# Substitutions in a minibinder against YqiB

The binder covers a surface of YqiB, an uncharacterized protein from Escherichia coli O157:H7, where an extended N-terminal loop runs into a helix bearing phenylalanine and methionine side chains. Neighboring strands continue this nonpolar patch, and charged residues line its edges.

The target sequence is: MKRYTPDFPEMMRLCEMNFSQLRRLLPRNDAPGETVSYQVANAQYRLTIVESTRYTTLVTIEQTAPAISYWSLPSMTVRLYHDAMVAEVCSSQQIFRFKARYDYPNKKLHQRDEKHQINQFLADWLRYCLAHGAMAIPVY

The starting design, a 69-residue minibinder, is: MELLRQFPVGPFRIEIYRDEDDNLSFYLVSEEGIRSDPLTEDQPWRIYILVRGGRAEGLTVAELAAAVQ

Predicted structure:
């Protein structure tokens, strides 16, 4: 049985892809408080700019409808690094709630590679949005 | 300690060791072989981001390690 060790180049590649895909969904205006919402299949999501600096943007992603869904997204905070062109999910108490909602087959691997798994979850969500044609919800 | 893996990051490398208690240990190492104090598990990732963003140019091992504390 191979012993787990981090693979930083692989993590970089994952987070580069997340940056490339997530930046396409952000509000055009990156001022703090700006939001955009999307309908994706039968769920709705909201992205909110929390912080924007010369080098980074901090965004929250949350599911706003329906409250009951067979595919539930925990609230995630994501930092985009514009100079490095990567996006990473920030560590938080929500990681433990994420594990409870998203049942992974191997919980030992989750404990040893939590950062990779949460960023893989973001990648899976972004792929889901692309596959189901995310549509911005008009603001009236 | 047992060297398990190493990865380049710009002019540096990250070395990963397994200690006697089966815990992972991380170090930043220069091309000349100068090694940092032990890093936390998150600090190598921060170093990769700094180097990728061009914010580690001209830094020594000690300076770069201090920048990600």
């Amino acid at each position: 049985m191979k012993r787990y060790t981090p693979d930083f180049p692989e993590m970089m590649r994952l987070c580069e892809m997340n940056f490339s895909q997530l930046r396409r969904l952000l509000p055009r205006n990156d001022a703090p408080g700006e939001t955009v919402s999307y309908q994706v299949a039968n769920a709705q999501y909201r992205l909110t700019i929390v912080e924007s600096t010369r080098y980074t943007t901090l965004v929250t992603i949350e599911q706003t409808a329906p409250a009951i869904s067979y595919w539930s997204l925990p609230s995630m905070t994501v930092r985009l690094y514009h100079d490095a062109m990567v996006a990473e999910v920030c560590s938080s108490q929500q990681i433990f709630r994420f594990k409870a909602r998203y049942d992974y087959p191997n919980k030992k691997l989750h404990q040893r590679d939590e950062k990779h798994q949460i960023n893989q979850f973001l990648a899976d969500w972004l792929r889901y949005c692309l596959a189901h044609g995310a549509m911005a919800i008009p603001v009236y | 300690m047992e060297l398990l893996r190493q990865f380049p990051v710009g002019p540096f490398r990250i070395e990963i060791y397994r200690d006697e208690d089966d815990n992972l240990s991380f170090y930043l190492v220069s091309e000349e072989g100068i090694r940092s104090d032990p890093l936390t598990e998150d600090q190598p990732w921060r170093i990769y981001i700094l180097v990728r963003g061009g914010r580690a140019e001209g830094l020594t091992v000690a300076e770069l390690a201090a920048a990600v504390q």

All structures and effects on binding described here are computed, not measured.

At the start, the binder's three strands lie against the target between Arg3 and Pro9. Its first helix faces target Phe8, Met11, Met12, Cys15 and Glu16, and reaches across to Tyr81, Ala84, Glu88 and Lys115. Each trial makes one or two substitutions in the template, the best design so far, and is compared with it.

## Trial 1: Phe26→Met/Arg52→Lys

Here Phe26→Met/Arg52→Lys is examined. Phe26, on the binder's third strand, rests on target Pro6 and Phe8. Arg52, in the binder's helix, touches target Met12 and Ala84 and forms a salt bridge with Glu16. Predicted binding is diminished, and the template stays as it is.

Met26 keeps target Phe8 but trades Pro6 for Tyr102. Lys52 retains the salt bridge, reaches target Val86 and hydrogen-bonds to the backbone of Ala84. Losing a flat ring against proline may be the cost, although this trial alone cannot separate the substitutions.

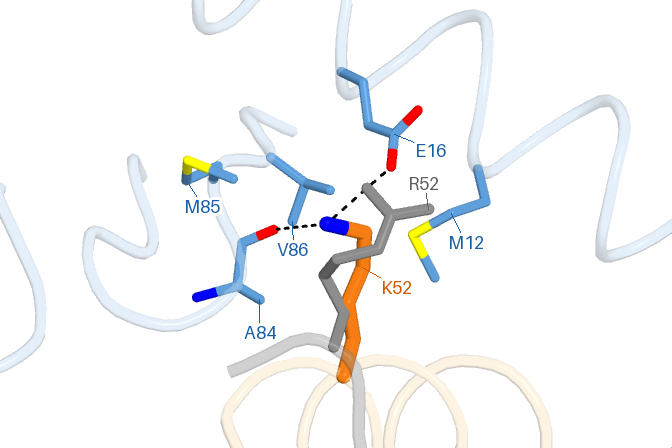
Arg52→Lys near target Met12, Glu16, Ala84 and Val86, with the old side chain gray, the new one orange and target residues blue. Here and below, any dashes link polar atoms that lie close in one sampled model; a bond that most other predictions lack is treated as absent in the text.

## Trial 2: Ile49→Val

Ile49, in the binder's helix, lies against target Tyr81, and valine shortens it by one carbon. For this binder, the substitution is predicted to hinder binding, so it is dropped.

Val49 still meets Tyr81, while binder contacts with target Thr5 and Asp7 disappear elsewhere. The smaller side chain probably fills the space less well, and valine is also less suited to a helix.

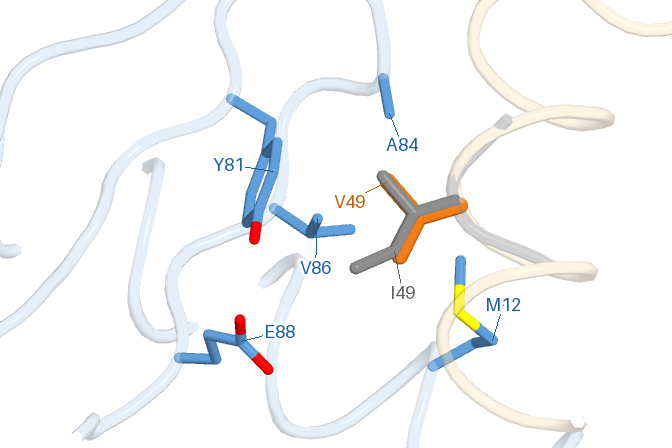
Ile49→Val near target Tyr81, Ala84 and Val86.

## Trial 3: Phe7→Asn

Phe7, on the binder's first strand, touches target Asp7, Phe8 and Pro9. The smaller, polar asparagine is expected to leave the binder about as able to bind the target, and the template is unchanged.

Asn7 keeps only Pro9, while binder Ile16 picks up target Thr5 and Phe8. The ring appears dispensable, perhaps because its neighbor covers some of the same surface.

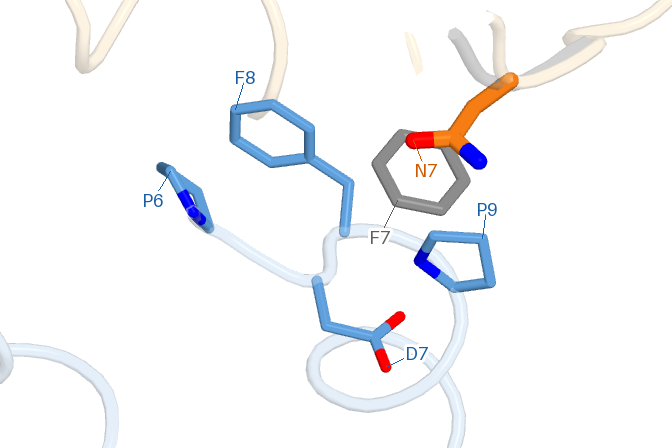
Phe7→Asn beside target Pro6, Asp7, Phe8 and Pro9.

## Trial 4: Gly53→Ala

Gly53, in the binder's helix, only grazes target Asp83 and Ala84. Introduced here, alanine is modelled as a neutral change for binding, and glycine stays.

The added methyl group settles against both residues, while binder Arg52 shifts from target Met12 toward Glu16. There seems to be room for a small side chain, but little reward for filling it.

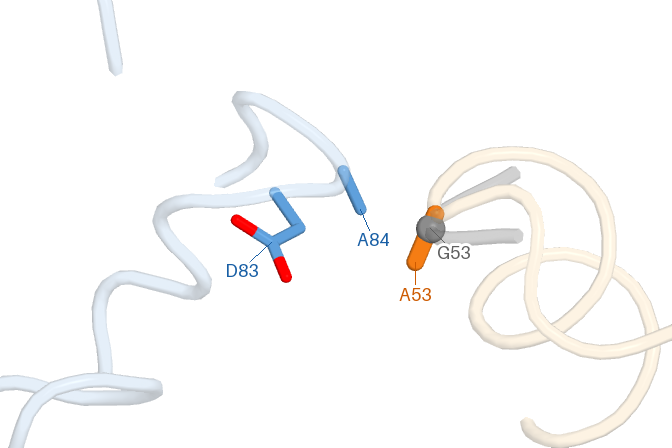
Gly53→Ala opposite target Asp83 and Ala84.

## Trial 5: Arg52→His/Arg55→Lys

Binder Arg52 pairs with target Glu16 and touches Met12 and Ala84, while Arg55, in the following loop, pairs with target Asp83. With histidine and lysine in their respective places, the computed verdict on binding is unfavorable, and neither is kept.

Lys55 preserves the bridge to Asp83 and adds target Tyr55, but His52 retains only Met12. Histidine is shorter than arginine and mostly uncharged, so the lost bridge to Glu16 is a plausible cause, though neither substitution is tested alone.

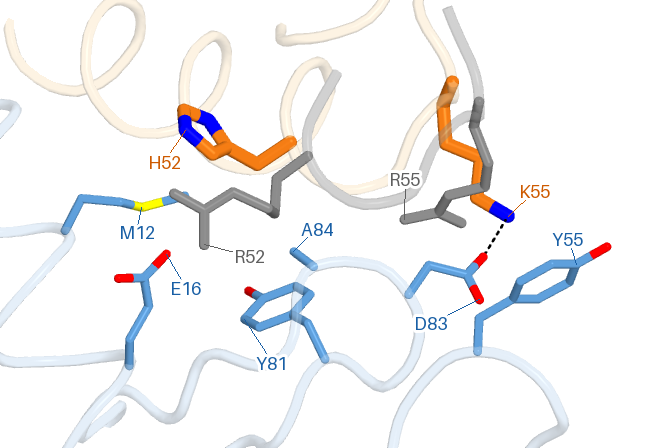
Arg52→His/Arg55→Lys with target Met12, Glu16, Tyr55 and Asp83.

## Trial 6: Tyr48→Ile

Tyr48 projects from the binder's helix onto target Phe8 and Met12. With the template as the baseline, isoleucine here lowers predicted affinity and is set aside.

Ile48 touches the same residues, but binder Phe26 loses target Phe8, and the first strand loses contacts with target Asp7. Isoleucine branches close to the backbone, which may give it an awkward shape for this surface despite its nonpolar character.

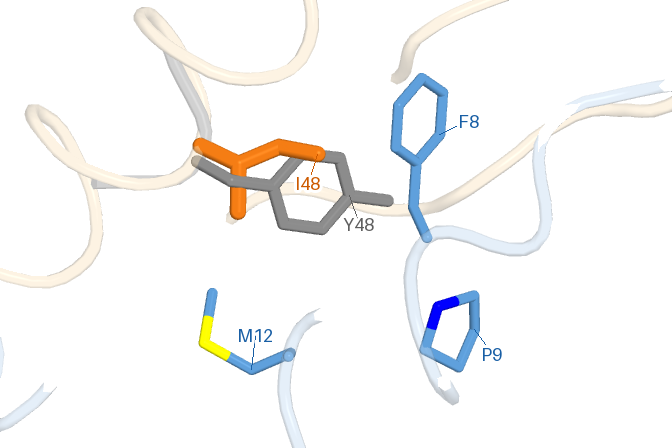
Tyr48→Ile near target Phe8, Pro9 and Met12.

## Trial 7: Tyr48→Leu

Here leucine is examined in place of the same binder tyrosine, over target Phe8 and Met12. Modelled binding is diminished, so the template keeps Tyr48.

Leu48 also reaches both residues, while the binder's strand contacts around target Thr5 rearrange. Leucine is comfortable in helices, which suggests that the difficulty lies in the reach or shape of a short, branched side chain.

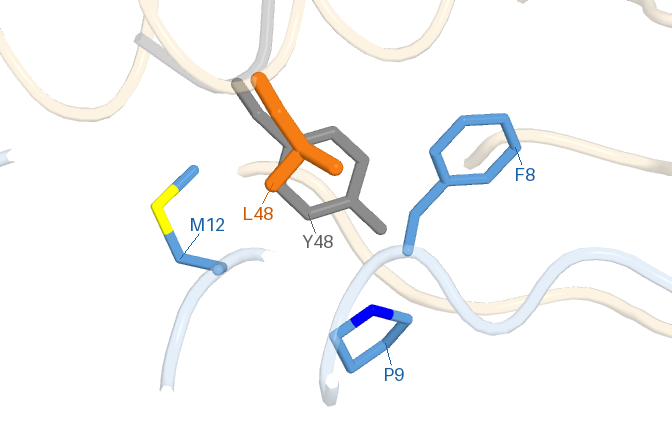
Tyr48→Leu near target Phe8, Pro9 and Met12.

## Trial 8: Arg5→Glu

Arg5, on the binder's first strand, forms a salt bridge with target Asp7, and glutamate reverses its charge. For this binder, the substitution is predicted to make no real difference to binding, and it is not adopted.

Glu5 gives up the bridge and lies against target Thr5, while binder Asn23 gains a hydrogen bond to target Lys108. The bridge may contribute little, as is common for charge pairs exposed to water, or the new contacts may offset its loss.

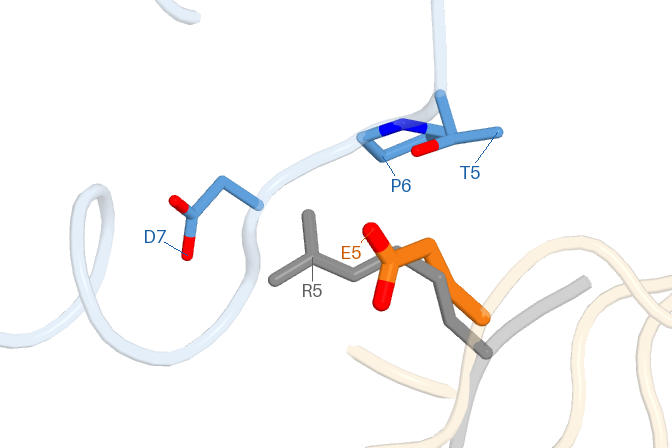
Arg5→Glu beside target Thr5, Pro6 and Asp7.

## Trial 9: Tyr48→Met

Methionine replaces binder Tyr48, whose ring sits on target Phe8 and Met12. The variant is expected to be slightly better able to bind the target, and it becomes the template.

Met48 keeps both partners. Binder Ile16 now reaches target Phe8, and binder Arg18 hydrogen-bonds to the backbone of target Tyr4. Tyrosine, isoleucine, leucine and methionine all touch the same residues, so those contacts do not explain their order. A flexible, unbranched chain may simply follow this surface more closely.

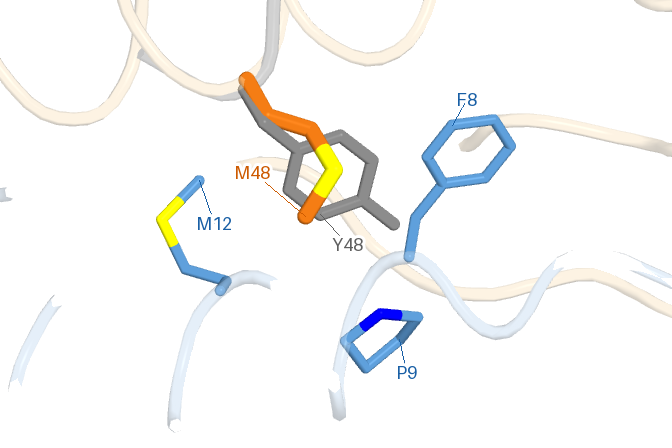
Tyr48→Met near target Phe8, Pro9 and Met12.

## Trial 10: Asp42→Glu/Pro44→Val

Both positions lie early in the binder's helix, where Asp42 has no lasting contact with the target and Pro44 touches target Phe8. Introduced together, glutamate and valine are a predicted improvement for binding, and both join Met48 in the template.

Glu42 forms a salt bridge with target Lys115, probably thanks to its extra length. Val44 stays on Phe8, and binder Glu41 now touches target Pro6 and Phe8 and hydrogen-bonds to Tyr4. Replacing proline may let the start of the helix settle differently, but the gain can be assigned only to the pair.

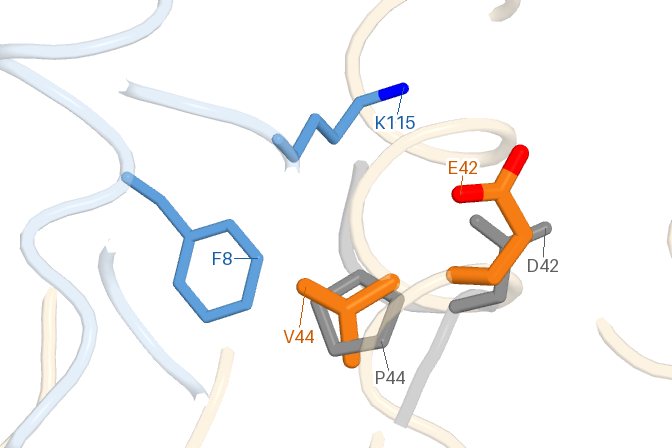
Asp42→Glu/Pro44→Val with target Phe8 and Lys115.

## Trial 11: Arg5→His

In this template, binder Arg5 merely brushes target Thr5, Pro6 and Asp7. For histidine at this position, the computed binding verdict is neutral, and arginine remains.

His5 makes only a glancing contact with Thr5. Together with the glutamate variant, this suggests a peripheral position where charge matters little.

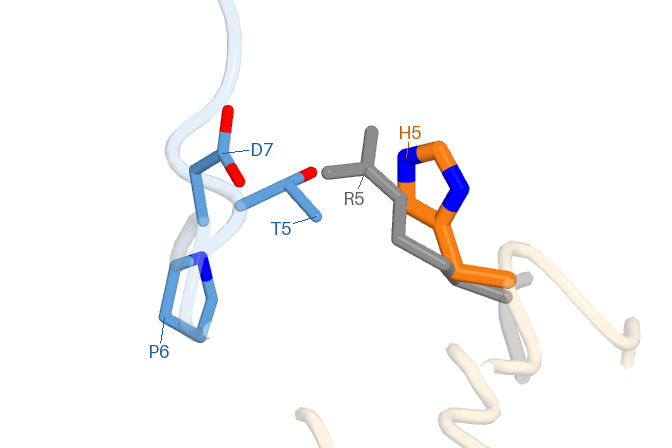
Arg5→His beside target Thr5, Pro6 and Asp7.

## Trial 12: Glu41→Thr

Glu41, in the binder's helix, lies along target Tyr4, Pro6 and Phe8 and hydrogen-bonds to the tyrosine. Threonine keeps predicted affinity near the template's baseline and is not carried forward.

Thr41 retains only Phe8. The hydrogen bond apparently brings little net benefit, perhaps because water can satisfy the same groups.

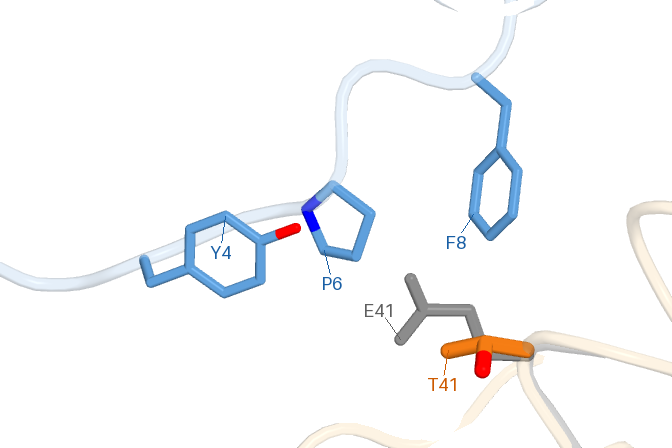
Glu41→Thr near target Tyr4, Pro6 and Phe8.

## Trial 13: Trp45→Phe

Here phenylalanine is examined in place of Trp45, which extends from the binder's helix among target Phe8, Met11, Met12, Cys15 and Lys115 and hydrogen-bonds to Glu88. Predicted binding is essentially unaffected, and the template keeps tryptophan.

Phe45 loses Phe8 and the hydrogen bond, but still touches Glu88 and the other partners. A smaller aromatic ring seems sufficient for this pocket.

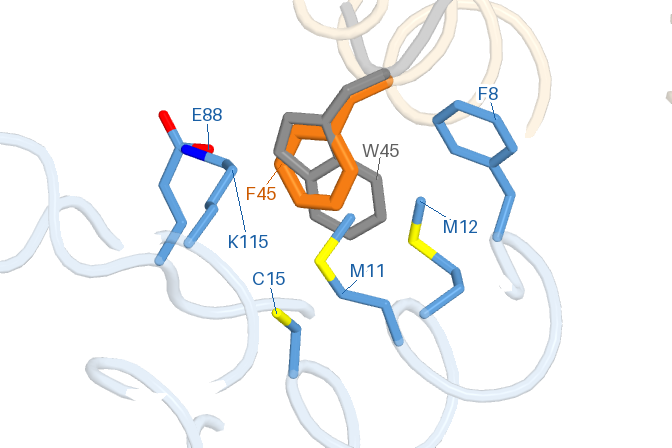
Trp45→Phe among target Phe8, Met11, Met12, Cys15, Glu88 and Lys115.

## Trial 14: Arg52→Lys/Gly53→Ser

Binder Arg52 now touches target Met12, bridges to Glu16 and hydrogen-bonds to the backbone of Ala84, while binder Gly53 skims target Asp83 and Ala84. For this binder, lysine and serine together are modelled as neutral for binding, so the template stands.

Lys52 keeps the bridge and adds target Val86 but lacks the backbone hydrogen bond. Ser53 engages the target hardly more than glycine does, and binder Glu42 loses its bridge to target Lys115. Small gains and losses may cancel.

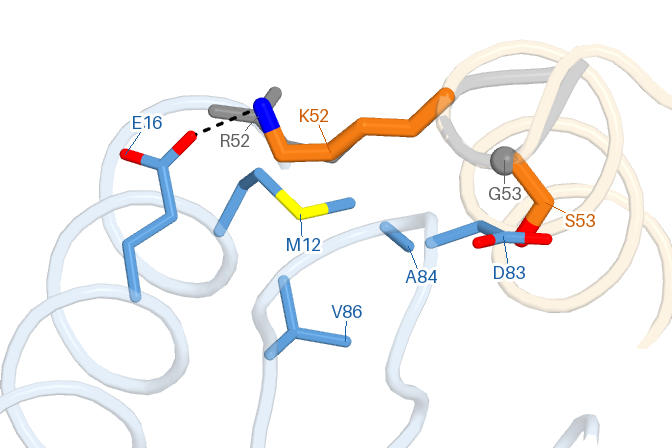
Arg52→Lys/Gly53→Ser with target Met12, Glu16, Asp83, Ala84 and Val86.

## Trial 15: Arg52→Lys

Lysine alone replaces binder Arg52, which contacts target Met12, Glu16 and Ala84. The substitution is expected to leave the binder slightly better able to bind, and it enters the template.

Lys52 preserves those contacts, including the salt bridge and backbone hydrogen bond, and adds target Val86. Its slimmer tip may fit better while supplying the reach and charge that histidine lacks. By comparison, Ser53 appears to cancel this small gain in trial 14. Met26 becomes the likelier liability in trial 1, although the template there is different.

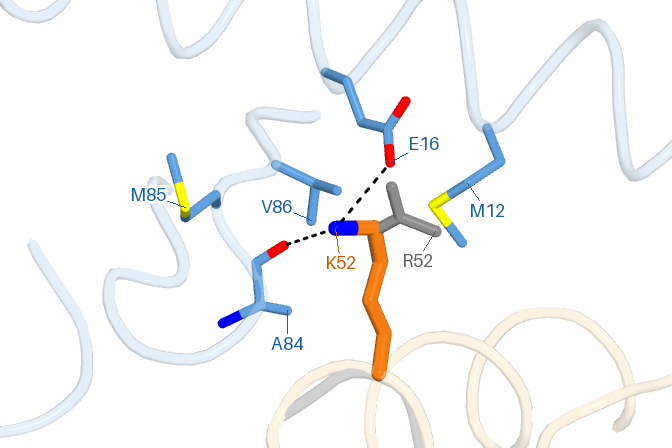
Arg52→Lys near target Met12, Glu16, Ala84 and Val86.

## The resulting design

The best design carries Asp42→Glu/Pro44→Val/Tyr48→Met/Arg52→Lys. It is predicted to bind far better than the start, and its interface is modelled with confidence.

Its sequence is: MELLRQFPVGPFRIEIYRDEDDNLSFYLVSEEGIRSDPLTEEQVWRIMILVKGGRAEGLTVAELAAAVQ

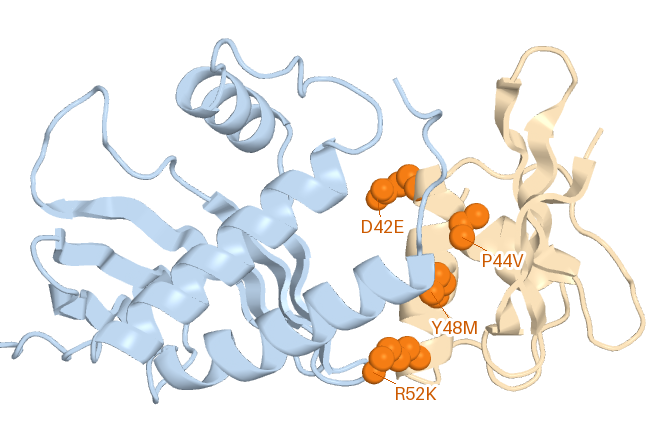
The whole final complex, with the target pale blue, the binder pale orange and side chains that differ from the start as orange spheres.

## What this target wants from a binder

The predictions favor a helix that lays nonpolar side chains over target Phe8 and Met12. On the binder, this means an aromatic ring at position 45, either tryptophan or phenylalanine, and a flexible methionine at 48, slightly ahead of tyrosine. Binder Ile49 covers target Tyr81 and Val86, and binder Phe26 is probably worth keeping against target Pro6 and Phe8.

Around this core, the favored designs match the target's charges. Binder position 52 suits a long, positive side chain directed at target Glu16, with lysine slightly preferred, and binder Arg55 pairs with target Asp83. Binder Glu42, which reaches target Lys115, is favored in combination with Val44. Binder positions 5, 7, 41 and 53 tolerate the single substitutions tried without predicted gain.

The predictions argue against isoleucine or leucine at binder position 48 and against shortening Ile49 to valine. Less certainly, because each comes paired with another substitution, they also discourage methionine at 26 and histidine at 52.